The starting design was a 119-residue nanobody, modelled with all three of its CDR loops against a largely helical patch of L-threonylcarbamoyladenylate synthase from Desulfomicrobiaceae. Every structure and outcome here reflects a computed view of the interface, not a laboratory measurement.

Target sequence: MQWDSVDQAVAWLRRGGCVVYPTETLYALGCLATEVHACAMVTRRNSRPEGKPFPLIVSGWEMVQEFFLLPEAARALAHAFWPGPLTMVLACRQALAPETMDAQGRAAVRMTPHPVAAALCLGCGGPLVATSANVSGEPAPARPEEVDRAVLGEDIPLVSARPWPTGGKPSTIVVVEHGAIRVLREGAVPRAQLAVWGDVV

Starting nanobody: QVQLVESGGGLVQPGGSLRLSCAASGSISTLFRVGWYRQAPGEQRESVASMYYGGVTEYADSVKGRFTISRDNAKNTVALQMNSLKPEDTAVYYCHAILTRYGTSTDYWGQGTQVTVSS

This is the structural model for those sequences.
Amino acid sequence: MQWDSVDQAVAWLRRGGCVVYPTETLYALGCLATEVHACAMVTRRNSRPEGKPFPLIVSGWEMVQEFFLLPEAARALAHAFWPGPLTMVLACRQALAPETMDAQGRAAVRMTPHPVAAALCLGCGGPLVATSANVSGEPAPARPEEVDRAVLGEDIPLVSARPWPTGGKPSTIVVVEHGAIRVLREGAVPRAQLAVWGDVV
Amino acid sequence: QVQLVESGGGLVQPGGSLRLSCAASGSISTLFRVGWYRQAPGEQRESVASMYYGGVTEYADSVKGRFTISRDNAKNTVALQMNSLKPEDTAVYYCHAILTRYGTSTDYWGQGTQVTVSS
């Protein structure tokens, strides 16, 4: 089933539903990060290795401040790249579903520049899970027809509103600690661009 | 708190154009949804055009291709350009906004402006 209304998708997400939705890079499978049952369903559909938290998106700076701790050392980097495909590992101010936090209670968070993803996030009032909408081992989708029916099943709607993802690499994941930028995954933001803002390790 | 004030309504011939404007008392750049509803006599209020946070727009099928919603974040205004107007577009048009903060949504409505399309 396909939906092109942001309001419809927000209502579904607020009731604990899961959706496949467009981001700036690829289609994501997600739900509200505070919805324990929804996050468990995402895990079942997206066979993710245990111990790695689902990446999250936020809609803006108010949501960053409400849900996460942005340390002073990371602030310049966040302002340089957000909104954008840079994911930062940050401590949480609030309890989120277990699948979204690491062993230290931190989450992998980015401020999405994608208008549909950002509207969904703001309308729901909390961070959204944004894991790739693909069967493990297959390419992550950038067009609605590329989203595997095995991911959707009969119960997960596809938000097909435009713009669609541009494709390419997933977000880059970093953590800022001890005055350095530790790259956990190099993606859409290359190490060279990060090096302008500090020591990259 | 958001206050909304509409302007630009009036009488126009079929096929004509009008531009509605809505001035907001607070920042519109952080609102979840801004837009326009209309209500004809004896009918329910219906959504005409909406713009969501991030710029995604939606239109009622009856106005697609004829109406365009836009915003100016610096002036805190939302506009509705209405072209190729038809008698069926006759209604009171209301500016509408939804603020969502901390998981709570609040609706704000303007007082309305009359649009009449008649020979």

Residues are numbered sequentially along each chain, not by an antibody scheme. In CDR1, Phe32 lay against the target's Val6, Val10, Leu122 and Gly123, while Arg33 formed a salt bridge with target Asp7.

In CDR2, Tyr52 rested on target Val6 and Asp7 and hydrogen-bonded to the latter. Tyr53 met target Ser59, Ala118, Ala119 and Leu122, Val56 covered target Pro115 and Val116, and Glu58 hydrogen-bonded to the backbone of target Val6. From CDR3, Arg101, Tyr102 and Gly103 reached the target's Glu62, Glu66 and Arg14, respectively.

## Round 1: Arg101Gly + Tyr102Arg

Arg101Gly + Tyr102Arg was predicted to diminish binding sharply. The edits removed the arginine paired with target Glu62 and the ring lying on target Glu66. An arginine one position along apparently could not compensate, though no reliable pose emerged to show why.

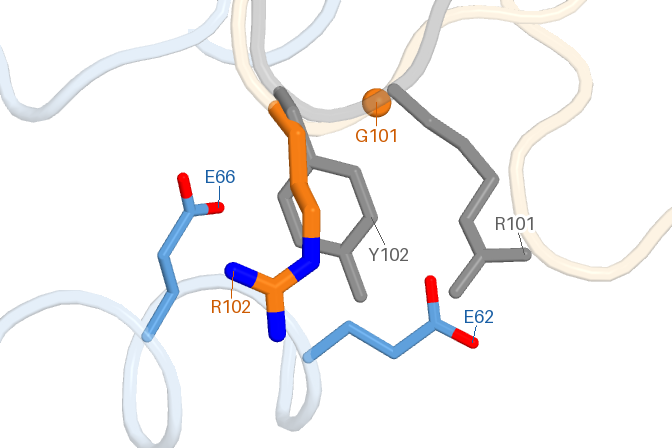
Tyr102Arg and Arg101Gly near target Glu62 and Glu66, with old side chains in gray, new ones in orange and target residues in blue. The close-ups each come from a single predicted structure, whose polar contacts are dashed; the text follows the consensus of the predictions, so the two can differ.

## Round 2: Tyr52Phe + Val56Thr

With Tyr52Phe + Val56Thr, predicted affinity was lower than the incumbent's. Phenylalanine lacks the hydroxyl that could bond to target Asp7, and threonine put a polar group where valine had met the nonpolar target Pro115 and Val116. The variant's placement was uncertain, and either edit could have been responsible.

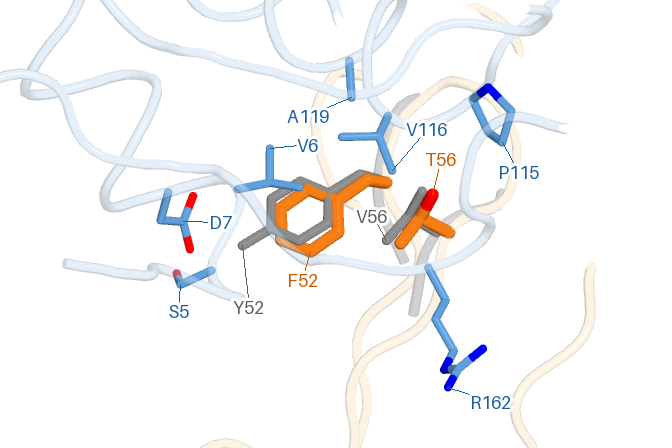
Tyr52Phe and Val56Thr with target Val6, Asp7, Pro115 and Val116.

## Round 3: Arg33Asn

Arg33Asn alone left predicted affinity far lower, with no dependable pose. Short, neutral asparagine cannot reproduce a salt bridge to target Asp7, which suggested that this charge pair helped anchor the nanobody.

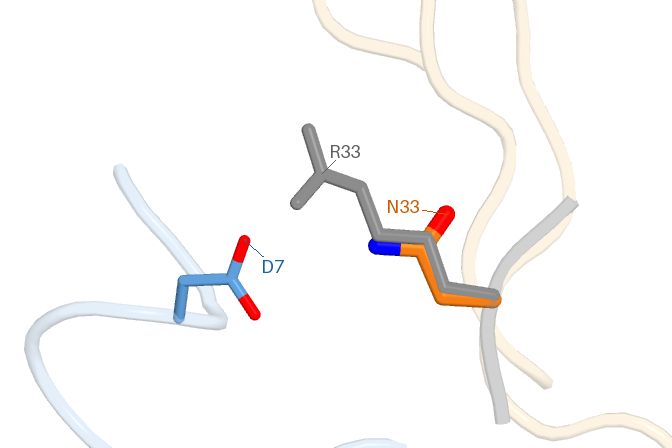
Arg33Asn beside target Asp7, overlaid on the earlier design's pose.

## Round 4: Tyr52Leu + Gly103Asp

Tyr52Leu + Gly103Asp was predicted to diminish binding greatly. Leucine replaced the ring on target Val6 and Asp7, while aspartate replaced a glycine whose backbone had bonded to target Arg14. An acid might seem suited to that arginine, but it also restricts the backbone more than glycine does. The paired edits and an unresolved pose left the cause open.

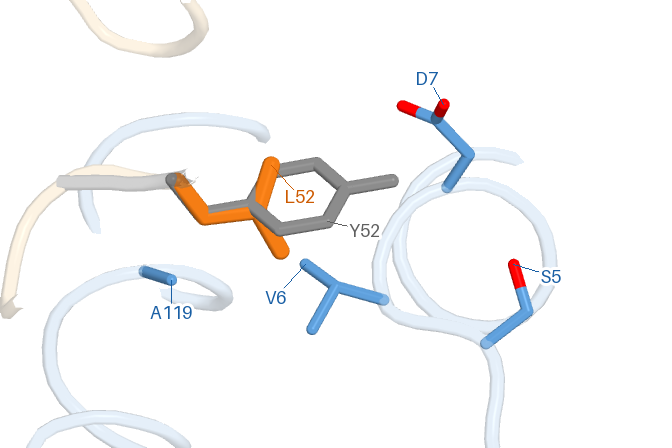
Tyr52Leu near target Val6, Asp7 and Ala119, superimposed on the earlier design's pose.

## Round 5: Tyr52Arg

Predicted affinity was much lower for Tyr52Arg. Arginine could in principle have paired with target Asp7, but no convincing complex appeared. A flexible, charged chain was probably a poor substitute for a flat ring against target Val6. The starting design remained the incumbent.

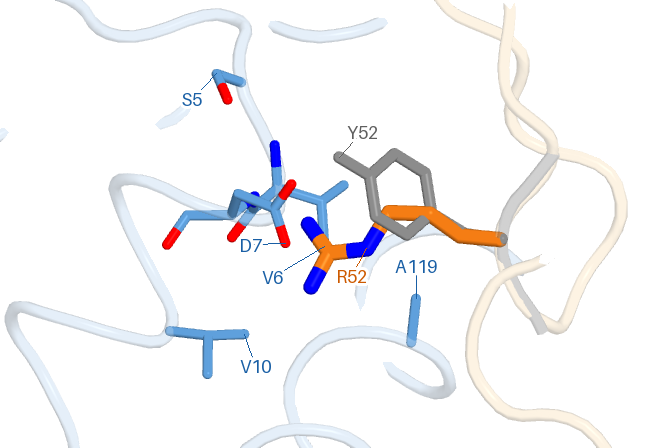
Tyr52Arg on the earlier design's pose, with target Val6, Asp7 and Val10.

## Round 6: Gly54Arg

Gly54Arg was predicted to boost binding substantially, and the variant became the incumbent. Glycine had only grazed target Pro115, whereas arginine settled against it. No salt bridge accompanied the edit, so the gain plausibly came from the hydrocarbon part of the side chain covering the proline ring.

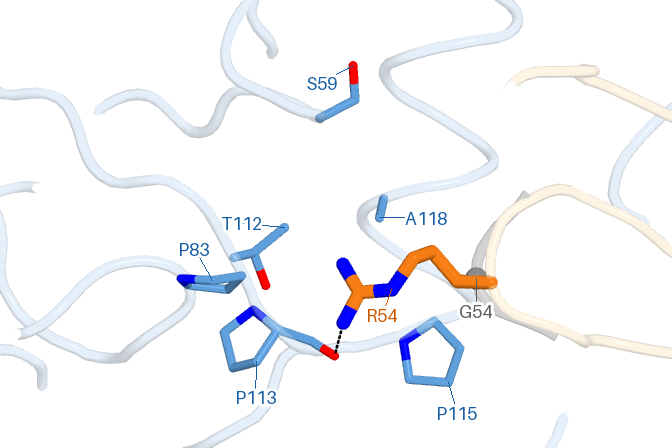
Gly54Arg among target Ser59, Pro113, Pro115 and Ala118.

## Round 7: Phe32Tyr

Phe32Tyr gave higher predicted affinity and joined Arg54 in the incumbent. The ring kept its contacts with target Val6, Val10, Leu122 and Gly123, and the residue now also touched and hydrogen-bonded to target Asp7. The added hydroxyl seemed to gain a polar partner without sacrificing the nonpolar fit.

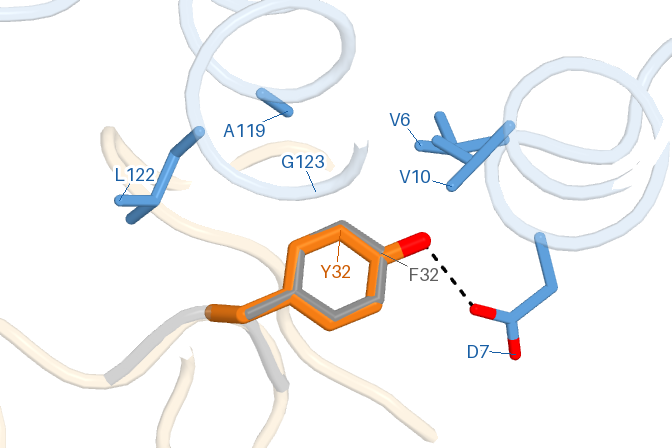
Phe32Tyr with target Val6, Asp7, Val10, Leu122 and Gly123.

## Round 8: Arg54Ile + Arg101Lys

After Arg54Ile + Arg101Lys, predicted affinity was far lower and the binding mode unclear. Isoleucine branches close to the backbone and may have fitted poorly beside target Pro115. Lysine kept the charge that had paired with target Glu62 but changed its reach and geometry. Neither edit was tested alone.

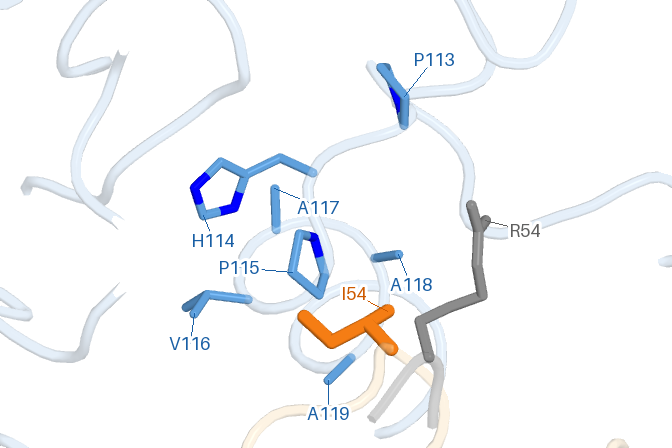
Arg54Ile near target His114, Pro115 and Ala118, overlaid on the earlier design's pose.

## Round 9: Tyr102Thr

Tyr102Thr was predicted to diminish binding. The smaller threonine scarcely reached target Glu66, where tyrosine had rested, and the neighbouring binder Gly103 lost its backbone hydrogen bond to target Arg14. The ring may therefore have helped position this part of CDR3.

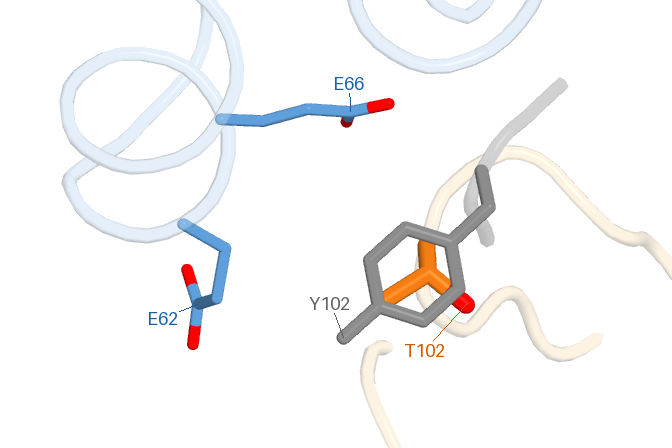
Tyr102Thr beside target Glu62 and Glu66.

## Round 10: Tyr52Phe

On its own, Tyr52Phe left predicted affinity essentially unchanged, and the incumbent kept tyrosine. Phenylalanine lost the hydrogen bonds to the side chain and backbone of target Asp7 but still lay against that residue and Val6, implying that the ring mattered more than the hydroxyl. This cast suspicion on Val56Thr in round 2, although the binder had since gained Arg54 and Tyr32, which might have cushioned the loss.

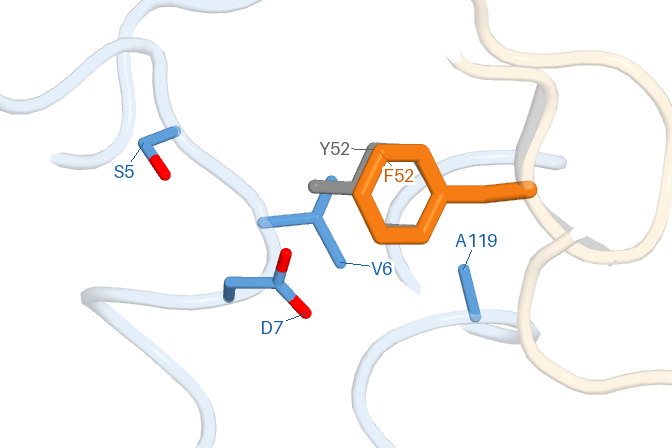
Tyr52Phe with target Ser5, Val6, Asp7 and Ala119.

## Round 11: Tyr32Pro + Tyr53Phe

Tyr32Pro + Tyr53Phe produced much lower predicted affinity and no trustworthy pose. Proline removed the aromatic side chain spanning target Val6, Asp7, Val10, Leu122 and Gly123, and may have distorted CDR1. Phenylalanine removed the hydroxyl from a residue that had bonded to the backbone of target Ser59. Their separate costs were unknown.

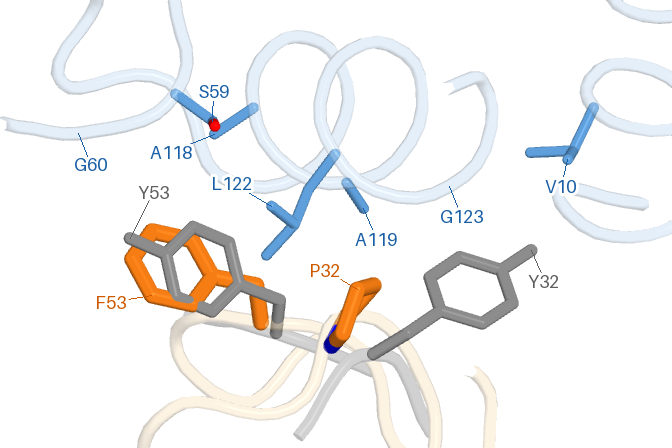
Tyr53Phe and Tyr32Pro among target Val10, Ser59, Ala118 and Leu122.

## Round 12: Thr30Leu

Thr30Leu made little difference to predicted affinity and was not kept. Both side chains merely brushed target Leu122, so the extra hydrophobic bulk apparently found little to cover.

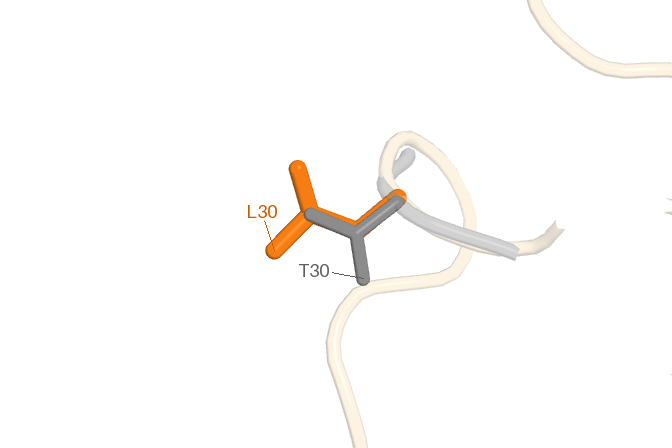
Thr30Leu, with no target residue near enough to be drawn.

## Round 13: Tyr32Leu

Tyr32Leu was predicted to diminish binding severely, and the variant could not be placed with confidence. Leucine is hydrophobic, but offers neither a broad ring for the surface around target Val10 and Leu122 nor a hydroxyl for target Asp7. Since phenylalanine had also been accommodated here, aromatic shape was probably important.

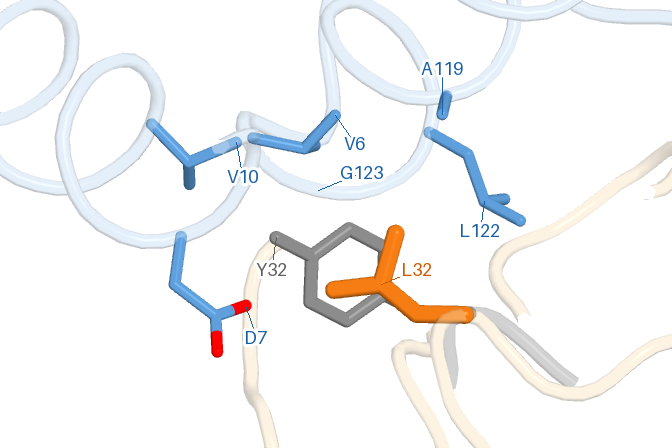
Tyr32Leu with target Val6, Asp7, Val10 and Leu122.

## Round 14: Tyr52Asp

With Tyr52Asp, predicted affinity was far lower. The edit removed the ring from target Val6 and would have put a negative charge beside target Asp7. Lost packing and repulsion were both plausible, though there was no reliable structure to check them against.

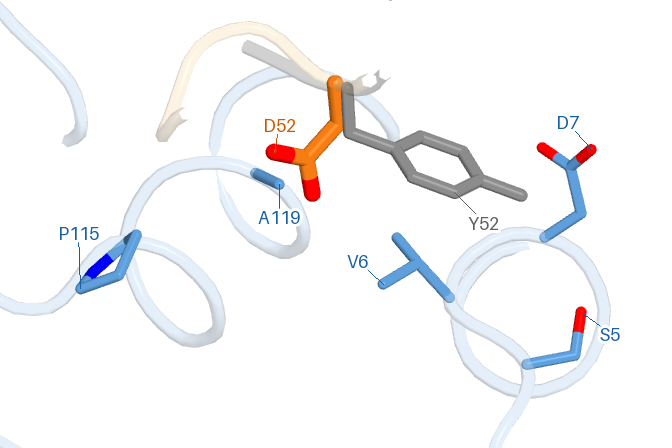
Tyr52Asp near target Val6, Asp7 and Pro115, superimposed on the earlier design's pose.

## Round 15: Arg54Leu + Thr104Ser

Arg54Leu + Thr104Ser was predicted to boost binding, and both edits entered the incumbent. Leucine kept the contact with target Pro115 and added Ala118, consistent with a nonpolar site. Serine lightly touched target Arg14, whereas threonine had made no consistent contact.

Contacts also changed elsewhere. Binder Thr100 gained a hydrogen bond to the backbone of target Leu122 and leaned on Gly123, while binder Tyr102 left target Glu66 and bonded to Thr34. Binder Arg101 lost its salt bridge to target Glu62, and binder Tyr53 its contact with target Ala119. The net gain could not be assigned to either edit.

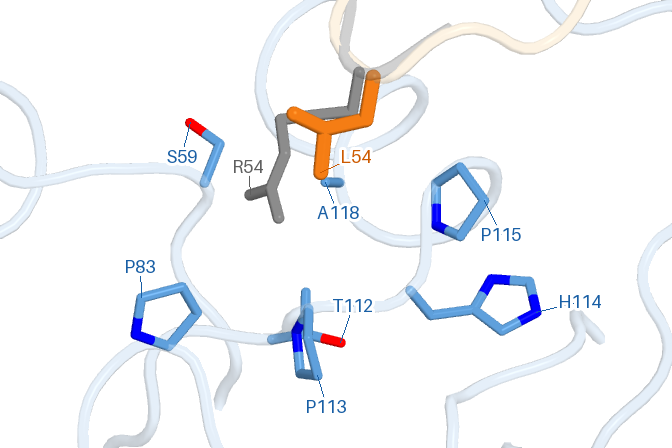
Arg54Leu among target Ser59, Pro113, Pro115 and Ala118.

## The resulting design

The best design overall carried Phe32Tyr + Gly54Leu + Thr104Ser, and its predicted affinity was far higher than the starting design's.

Final nanobody: QVQLVESGGGLVQPGGSLRLSCAASGSISTLYRVGWYRQAPGEQRESVASMYYLGVTEYADSVKGRFTISRDNAKNTVALQMNSLKPEDTAVYYCHAILTRYGSSTDYWGQGTQVTVSS

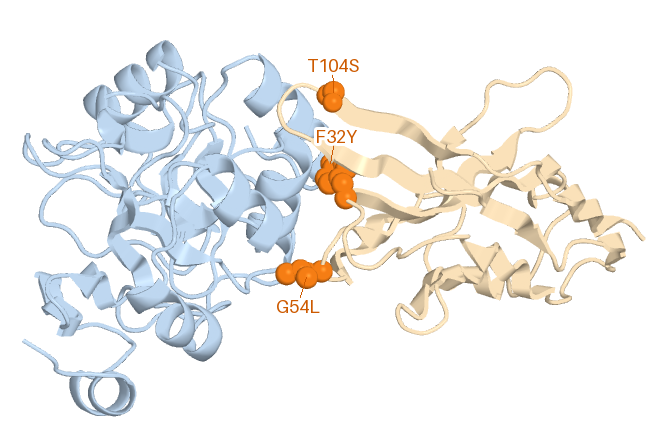
The whole final complex, with the target in pale blue, the binder in pale orange and side chains that differ from the start as orange spheres.

## What this target wants

The predictions favored aromatic rings at binder positions 32 and 52, against the target surface around Val6 and Asp7, with binder Arg33 supplying a salt bridge to Asp7. Tyrosine was preferred at 32, while tyrosine or phenylalanine served at 52. At 54, they favored a side chain that covered target Pro115, as arginine and leucine did. Binder Tyr53, Val56 and Glu58 completed this core, though none was edited alone. CDR3 contacts were more changeable, but tyrosine outperformed threonine at 102.

The predictions argued against replacing either core ring with an aliphatic or charged residue, or trading Arg33 for a short, neutral one. Isoleucine at 54 and threonine at 56 remained suspect, having appeared only in paired edits, and extra bulk at the peripheral position 30 offered no predicted benefit.